# Reading a minibinder's interface with a DUF3846 domain-containing protein

The target is a DUF3846 domain-containing protein from Eubacteriales.

Target sequence: MKVLVVRPMEMPEVQEIDHTLSAMQELVGGTIQAVYPFDDPVALIANDEGKLLGLPWNRALTDDHGVPYDIVCGTFFVAGLKEDDFASLTEQQIEKYKDKYSNEMILSVPKQPEAHKKPMKKEKHEHER

Starting binder sequence: MSAQERLERALREFARRKPVELVVAGRWARESGRRIYYYEVDEYAVYVTEDGRVLIASPRGSEVYSLEEAERELARLAR

A model of the two together, with the target as the first chain:
Amino acid sequence: MKVLVVRPMEMPEVQEIDHTLSAMQELVGGTIQAVYPFDDPVALIANDEGKLLGLPWNRALTDDHGVPYDIVCGTFFVAGLKEDDFASLTEQQIEKYKDKYSNEMILSVPKQPEAHKKPMKKEKHEHER
Amino acid sequence: MSAQERLERALREFARRKPVELVVAGRWARESGRRIYYYEVDEYAVYVTEDGRVLIASPRGSEVYSLEEAERELARLAR
């Protein structure tokens, strides 16, 4: 099953995963939650307890005007929907959501510029301006 | 005073009163001509749009506020 994987602070990536609950749970790091924030026949699949587990802030869920209304924590992925099941994304869907999550990326900056050696972990090359 | 400047003032007061560090992120998420600003403070992630819509997220969930509501909520959470 071809999906679009979105990791915190990383560009979206197409991956082929097994169409099994176990593969999906391994990818998000726990119990899955599916949400349907798009008009398209796709699902966004994330960790059901991502906020409670303190997983990193990843991407916002946005309305049609680009206004944030929720934040997804930890790794999530986008899968297609066919009938009553998850399916591979089409090439058009891959292009659409890859563009979306490349342009809506949250990039962290160091909290303490000097004391935290901020260039080591959160380098500016991941940030768009 | 802009919506972003008002919210940042409230966030700086929150950070002072806890105390905690306020992370001011220089993110320029531009969607449909909107500028969106992002902050992290304590356990909270905060978005604000130029037109004064505020998302506050925590381990317990997230909610969207008007600017006035967000200012009151941050004051409440700082106690």

Every structure and binding effect described here is computed, and none has been measured.

## The binder's strands

Q: Are R53L and P59A together likely to strengthen binding?

A: No, they are predicted to weaken it greatly. In the starting binder, Arg53 on strand 4 rests against target Val67, while the loop residue Pro59 grazes target Lys51 and Leu52. The variant cannot be placed reliably on the target, and neither substitution can be blamed alone. The starting design remains the incumbent, the best so far and the basis for the next variant.

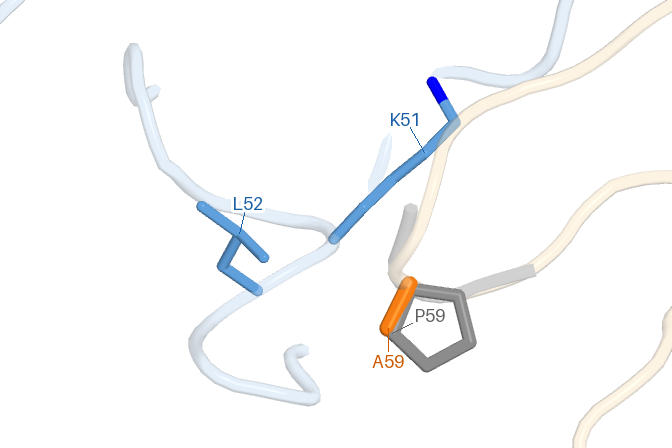
P59A near target Lys51 and Leu52, with the variant laid onto the earlier pose, the old side chain gray, the new one orange and target residues blue. Only one of the repeated predictions is pictured each time, with dashes for its possible hydrogen bonds; the text counts only contacts that most of the models share.

Q: Would you say the variant with W28L and Y38A is a gain or a loss for binding?

A: A predicted loss, so the incumbent stays. Binder Trp28, on strand 1, has no steady partner in the incumbent, while Tyr38 on strand 2 lies against target Ile106. With both aromatic rings gone, no dependable binding arrangement emerges, and the effects of the two removals cannot be separated.

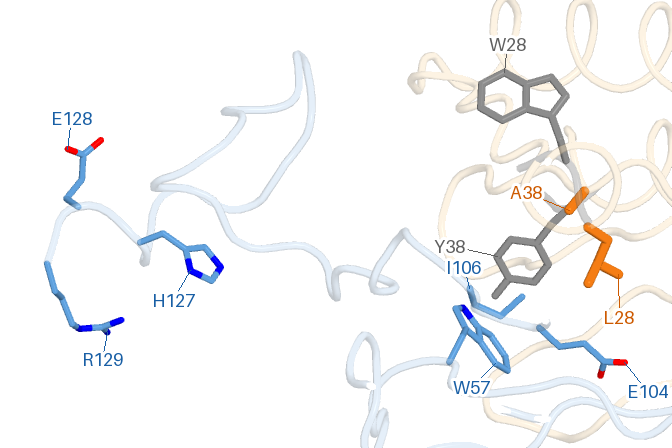
W28L and Y38A, shown with target residues including Trp57, Glu104 and Ile106.

Q: Does A45R strengthen or weaken the complex with the target?

A: It weakens the modelled complex severely and is dropped. Binder Ala45, on strand 3, sets its methyl group against target Trp57. The arginine variant finds no convincing fit, which suggests that a long, charged side chain is hard to accommodate beside that ring.

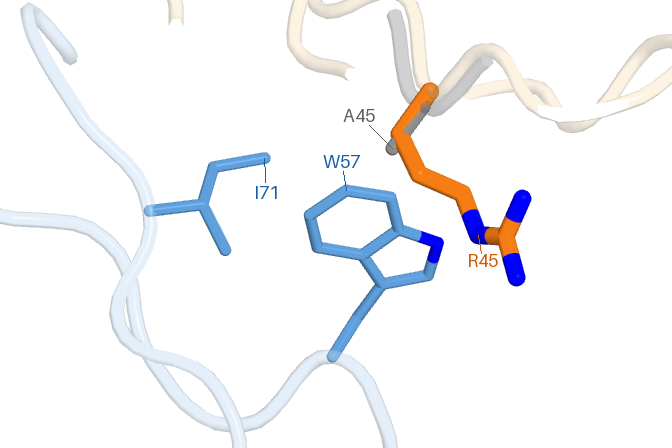
A45R laid onto the earlier pose, beside target Trp57 and Ile71.

Q: Would L55K be likely to compromise the binder's hold on the target?

A: Yes, the expected hold is far weaker. Binder Leu55, on strand 4, lies along target Pro68, Tyr69, Asp70 and Ile71. With lysine there, the binder's placement becomes uncertain, plausibly because burying a charge on this largely nonpolar stretch costs more than Asp70 could repay. Leucine stays.

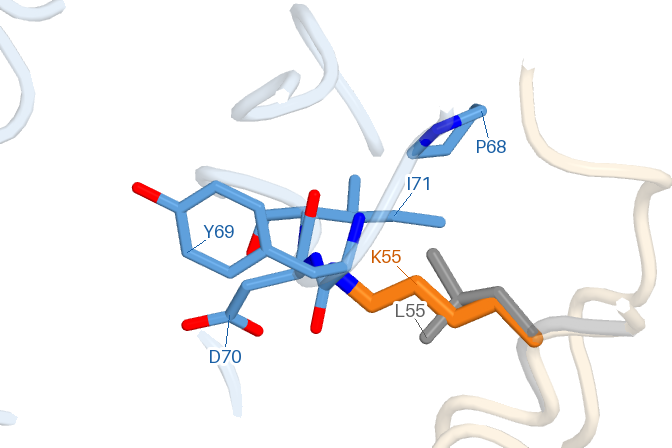
L55K laid onto the earlier pose, with target Pro68, Tyr69, Asp70 and Ile71.

Q: Are I36V and Y47F a gain-of-affinity pair?

A: Yes, predicted affinity improves, and this variant becomes the incumbent. On strand 2, binder Val36 meets target Pro68 as isoleucine did. On strand 3, Phe47 keeps tyrosine's target partners: Ala60, Pro68, Ile71 and Ile106.

The binder also shifts. Its Trp28 reaches target Glu104, and its Glu40 forms a hydrogen bond to target Ser108. Meanwhile its Arg27 leaves target Ile106, and its Leu55 and Ala57 leave target Ile71. Slightly smaller side chains may let the strands settle better, but the credit belongs to the pair.

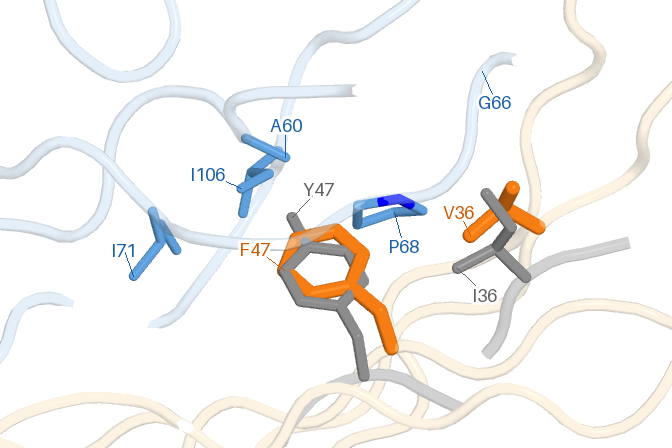
I36V and Y47F among target Ala60, Gly66, Pro68, Ile71 and Ile106.

## The flanks near target Lys51 and Glu104

Q: Could P59I give the binder a tighter hold on the target?

A: No, the computed hold is much looser. The incumbent's Pro59 only brushes target Lys51, Leu52 and Trp57. Isoleucine presses against Lys51, but binder Arg34 loses target Val67 and binder Ala57 loses target Trp57. Proline, which is retained, may matter more for shaping its loop than for any direct contact.

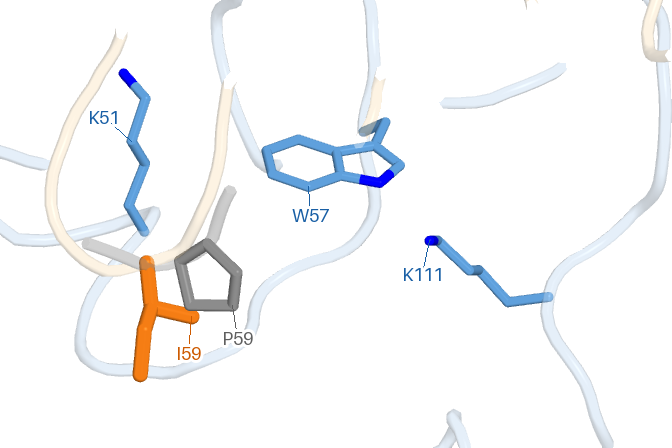
P59I with target Lys51, Trp57 and Lys111.

Q: Is combining W28L with R34S likely to strengthen binding?

A: No, it is expected to weaken it, and neither substitution is kept. Binder Trp28 spans target Ala60, Pro68 and Glu104 in the incumbent, whereas leucine meets target Leu107 instead. On strand 2, Arg34 hydrogen-bonds to the backbone of target His65 and leans on target Val67, while the short serine has no lasting contact. The binder moves, and its Tyr38 trades target Ile106 for Leu107. Lost reach at either substituted position could be responsible.

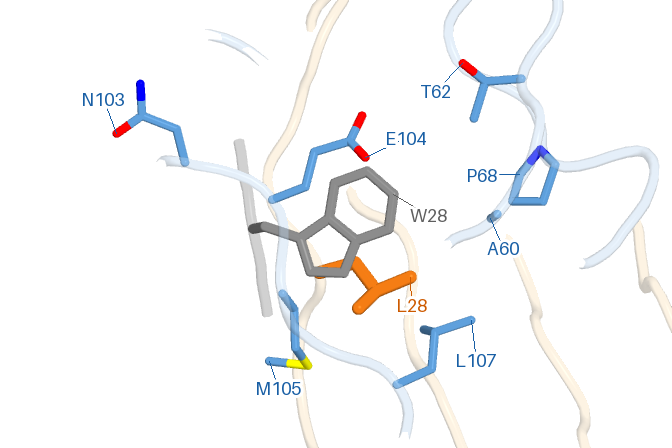
W28L with target residues including Ala60, Pro68, Glu104 and Leu107.

Q: In your view, is the S58D variant a gain or a loss for binding?

A: A loss, by prediction, so serine stays. At this strand 4 position, both serine and aspartate only skim target Lys51 and Trp57, although the binder shifts. The new negative charge gains no salt bridge with the lysine, and the contacts do not explain the decline.

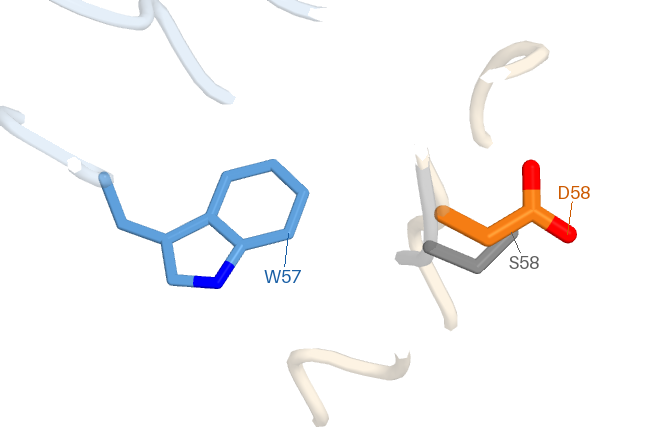
S58D beside target Trp57.

Q: Do T49V and P59E strengthen or weaken the complex?

A: They weaken the predicted complex greatly, and both are discarded. Binder Thr49, on strand 3, sits against target Val67, while valine merely grazes Val67 and Pro68. Binder Glu59 exchanges proline's light contacts for packing and a salt bridge with target Lys118. As the binder shifts, its Ala29 meets target Glu104. These additions apparently fail to offset looser packing at 49, the loss of proline's rigidity, or both.

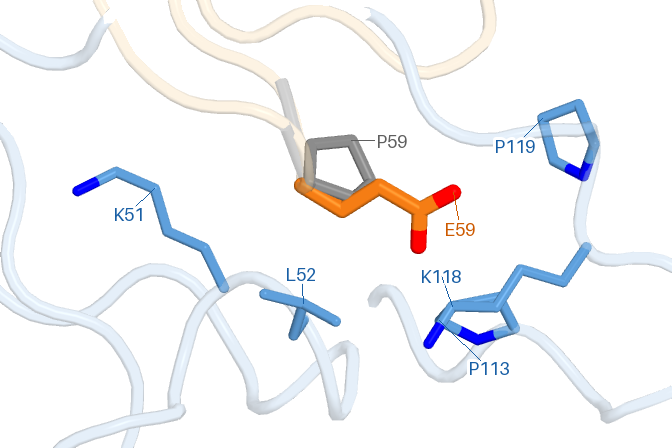
P59E with the old binder laid onto the new pose, near target residues including Lys51, Leu52 and Lys118.

Q: Would R30K be likely to compromise the binder's hold?

A: Unlikely; the modelled hold stays about the same. On strand 1, either side chain lies against target Gly66 and Glu104, forms a salt bridge with Glu104 and sits near the like charge of target Lys100. One long, positive residue seems to stand in for the other. The incumbent keeps arginine.

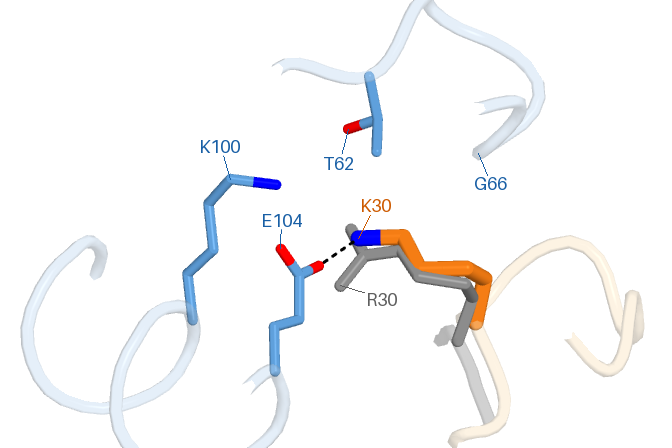
R30K with target Thr62, Gly66, Lys100 and Glu104.

## The face toward target Trp57 and Ile106, and its surroundings

Q: Is Y38E a gain-of-affinity substitution?

A: No, computed affinity falls sharply, and the incumbent stands. Binder Tyr38 rests on target Ile106, but glutamate hardly reaches Ile106 or Leu107. Binder Arg34 also loses its packing with target Val67, and binder Glu40 its hydrogen bond to target Ser108. A carboxylate, which prefers water or polar partners, probably suits these hydrophobic neighbours poorly.

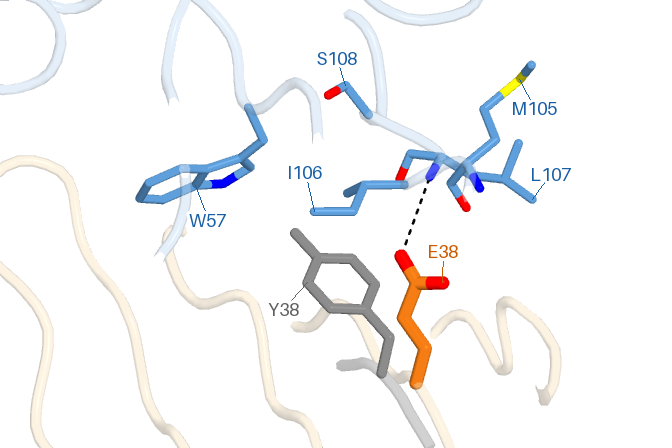
Y38E with target Trp57, Met105, Ile106, Leu107 and Ser108.

Q: Could D51E give the binder a tighter hold?

A: Yes, the predicted hold is tighter, and D51E joins I36V and Y47F in the incumbent. Neither aspartate nor glutamate at this binder loop position touches the target consistently. The substitution keeps the charge and adds a methylene group, but the contacts offer no reason for the gain.

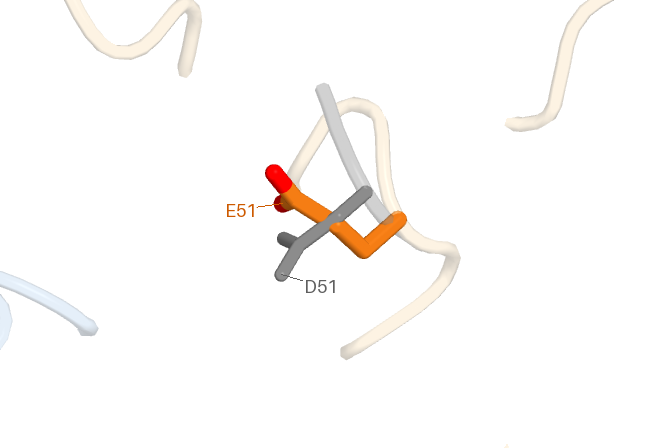
D51E, with no target residue close enough to be drawn.

Q: Is S58N likely to strengthen binding?

A: No, binding is predicted to be far weaker, so serine is retained. Asparagine, like serine, makes only glancing contact with target Lys51 and Trp57. Elsewhere, binder Ala25 gains target Ser108 while binder Val23 loses target Val109. Since aspartate also does worse here, size or backbone preference may matter more than charge, though the local contacts show no cause.

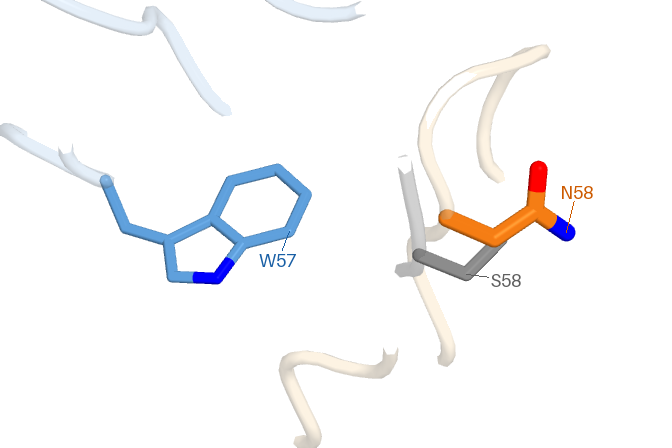
S58N beside target Trp57.

Q: Would you call the variant with V36I and A45R a gain or a loss for binding?

A: A large predicted loss, leaving the incumbent unchanged. Binder Val36 meets target Pro68 and binder Ala45 meets target Trp57, but the variant has no trustworthy placement. Arginine is the likelier culprit, because A45R alone is already very damaging in the starting design. The effect of restoring isoleucine remains unknown.

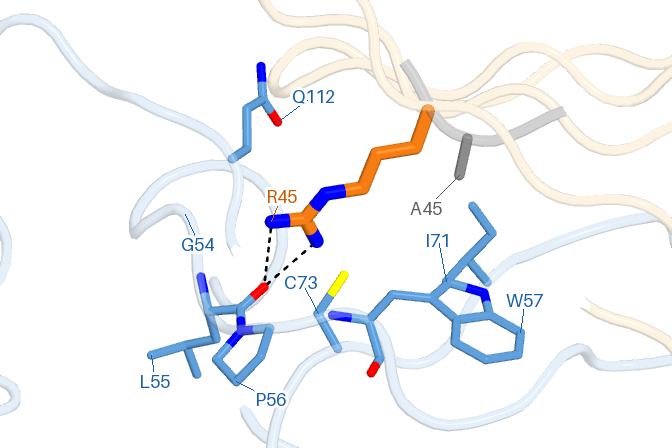
A45R with target residues including Pro56, Trp57, Ile71 and Cys73.

Q: Do R27S and Y38A strengthen or weaken the complex?

A: They strengthen the modelled complex greatly, and both enter the incumbent. Binder position 27, on strand 1, has no steady target contact before or after, and Ala38 only brushes target Ile106, where tyrosine lay against it.

The gains appear elsewhere as the binder shifts. Its Ala25 forms a backbone-to-backbone hydrogen bond with target Leu107, its Ala29 backbone hydrogen-bonds to target Asn103, and its Trp28 settles against Asn103. In exchange, Trp28 leaves target Thr62 and Pro68, and binder Glu40 loses its bond to target Ser108.

Removing bulk may let strand 1 approach the target's backbone. Neither substitution is isolated, and Y38A paired with W28L does worse in the starting design, so context appears to matter.

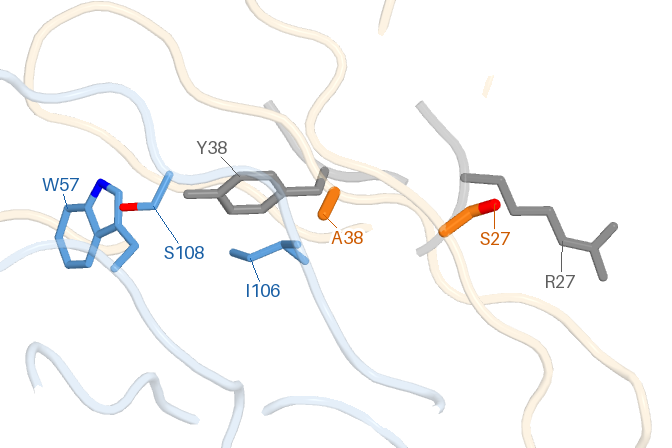
R27S and Y38A with target Trp57, Ile106 and Ser108.

## The target stretch from Pro68 to Ile71

Q: Would L55I with P59G be likely to compromise the binder's hold?

A: Yes, the expected hold is much weaker, and neither is adopted. Binder Ile55 keeps target Pro68 and Tyr69 but lacks leucine's contact with Asp70. Binder Gly59 skims target Lys51 and Leu52 without reaching Trp57. Binder Ser62 gains packing against target Asp70, while binder Ala57 and Val64 lose target Trp57 and Tyr69, respectively. Different branching at 55, a floppier loop at 59, or both could unsettle this region.

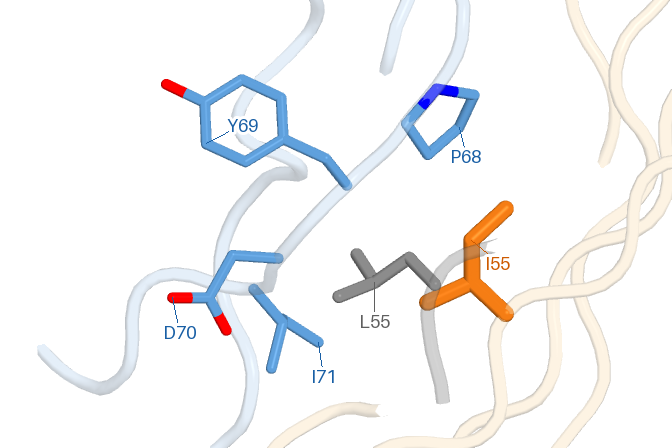
L55I along target Pro68, Tyr69, Asp70 and Ile71.

Q: Are E40I and F47Y gain-of-affinity substitutions when made together?

A: No, predicted affinity is essentially unchanged, and the incumbent stays. On strand 2, binder Ile40 keeps glutamate's contact with target Trp57 but cannot make its hydrogen bond to the backbone of target Val109. Binder Tyr47 covers target Ala60, Pro68, Ile71 and Ile106 just as phenylalanine does. Both substitutions may be tolerated, or their effects may cancel.

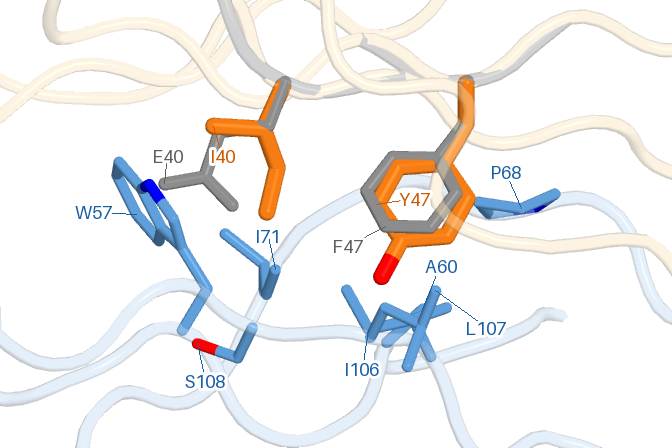
E40I and F47Y with the old binder laid onto the new pose, among target residues including Trp57, Ala60, Pro68, Ile71 and Ile106.

## The whole interface

The best design overall carries R27S, I36V, Y38A, Y47F and D51E. It is predicted to bind far better than the start, and its interface is modelled with confidence.

Final binder sequence: MSAQERLERALREFARRKPVELVVAGSWARESGRRVYAYEVDEYAVFVTEEGRVLIASPRGSEVYSLEEAERELARLAR

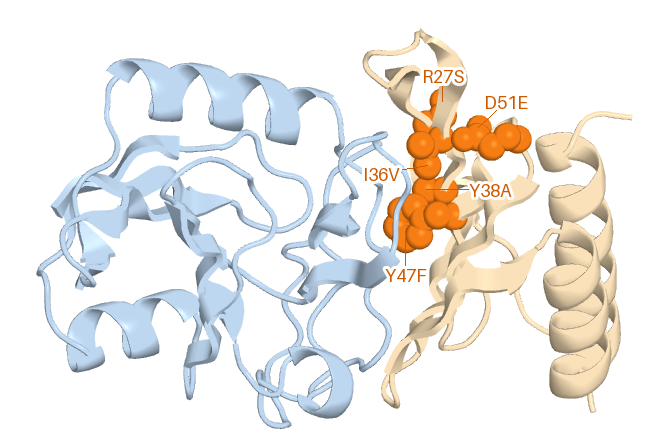
The whole final complex, with the target pale blue, the binder pale orange and the side chains that differ from the start as orange spheres.

The predictions favor a binder whose strands present a largely nonpolar face. An aromatic ring at binder position 47 covers target Ala60, Pro68, Ile71 and Ile106, and leucine at 55 follows target Pro68 to Asp70. Small alanines at 45 and 57 accommodate target Trp57, which binder Glu40 also touches. Around them, binder Val36 meets target Pro68, binder Thr49 and Arg53 meet target Val67, and binder Val64 meets target Tyr69.

Along strand 1, the favored arrangement has tryptophan at 28, a long positive side chain at 30, and backbone hydrogen bonds from binder Ala25 and Ala29 to target Leu107 and Asn103. Those bonds appear when binder positions 27 and 38 become small together. The predictions also prefer binder Glu51, Ser58 and Pro59, despite their having little or no target contact.

They argue against arginine at 45, lysine at 55 and glutamate at 38, each of which brings a charge to a nonpolar patch. They also disfavor every variant that replaces binder Trp28, Ser58 or Pro59, even when the replacement makes a new contact.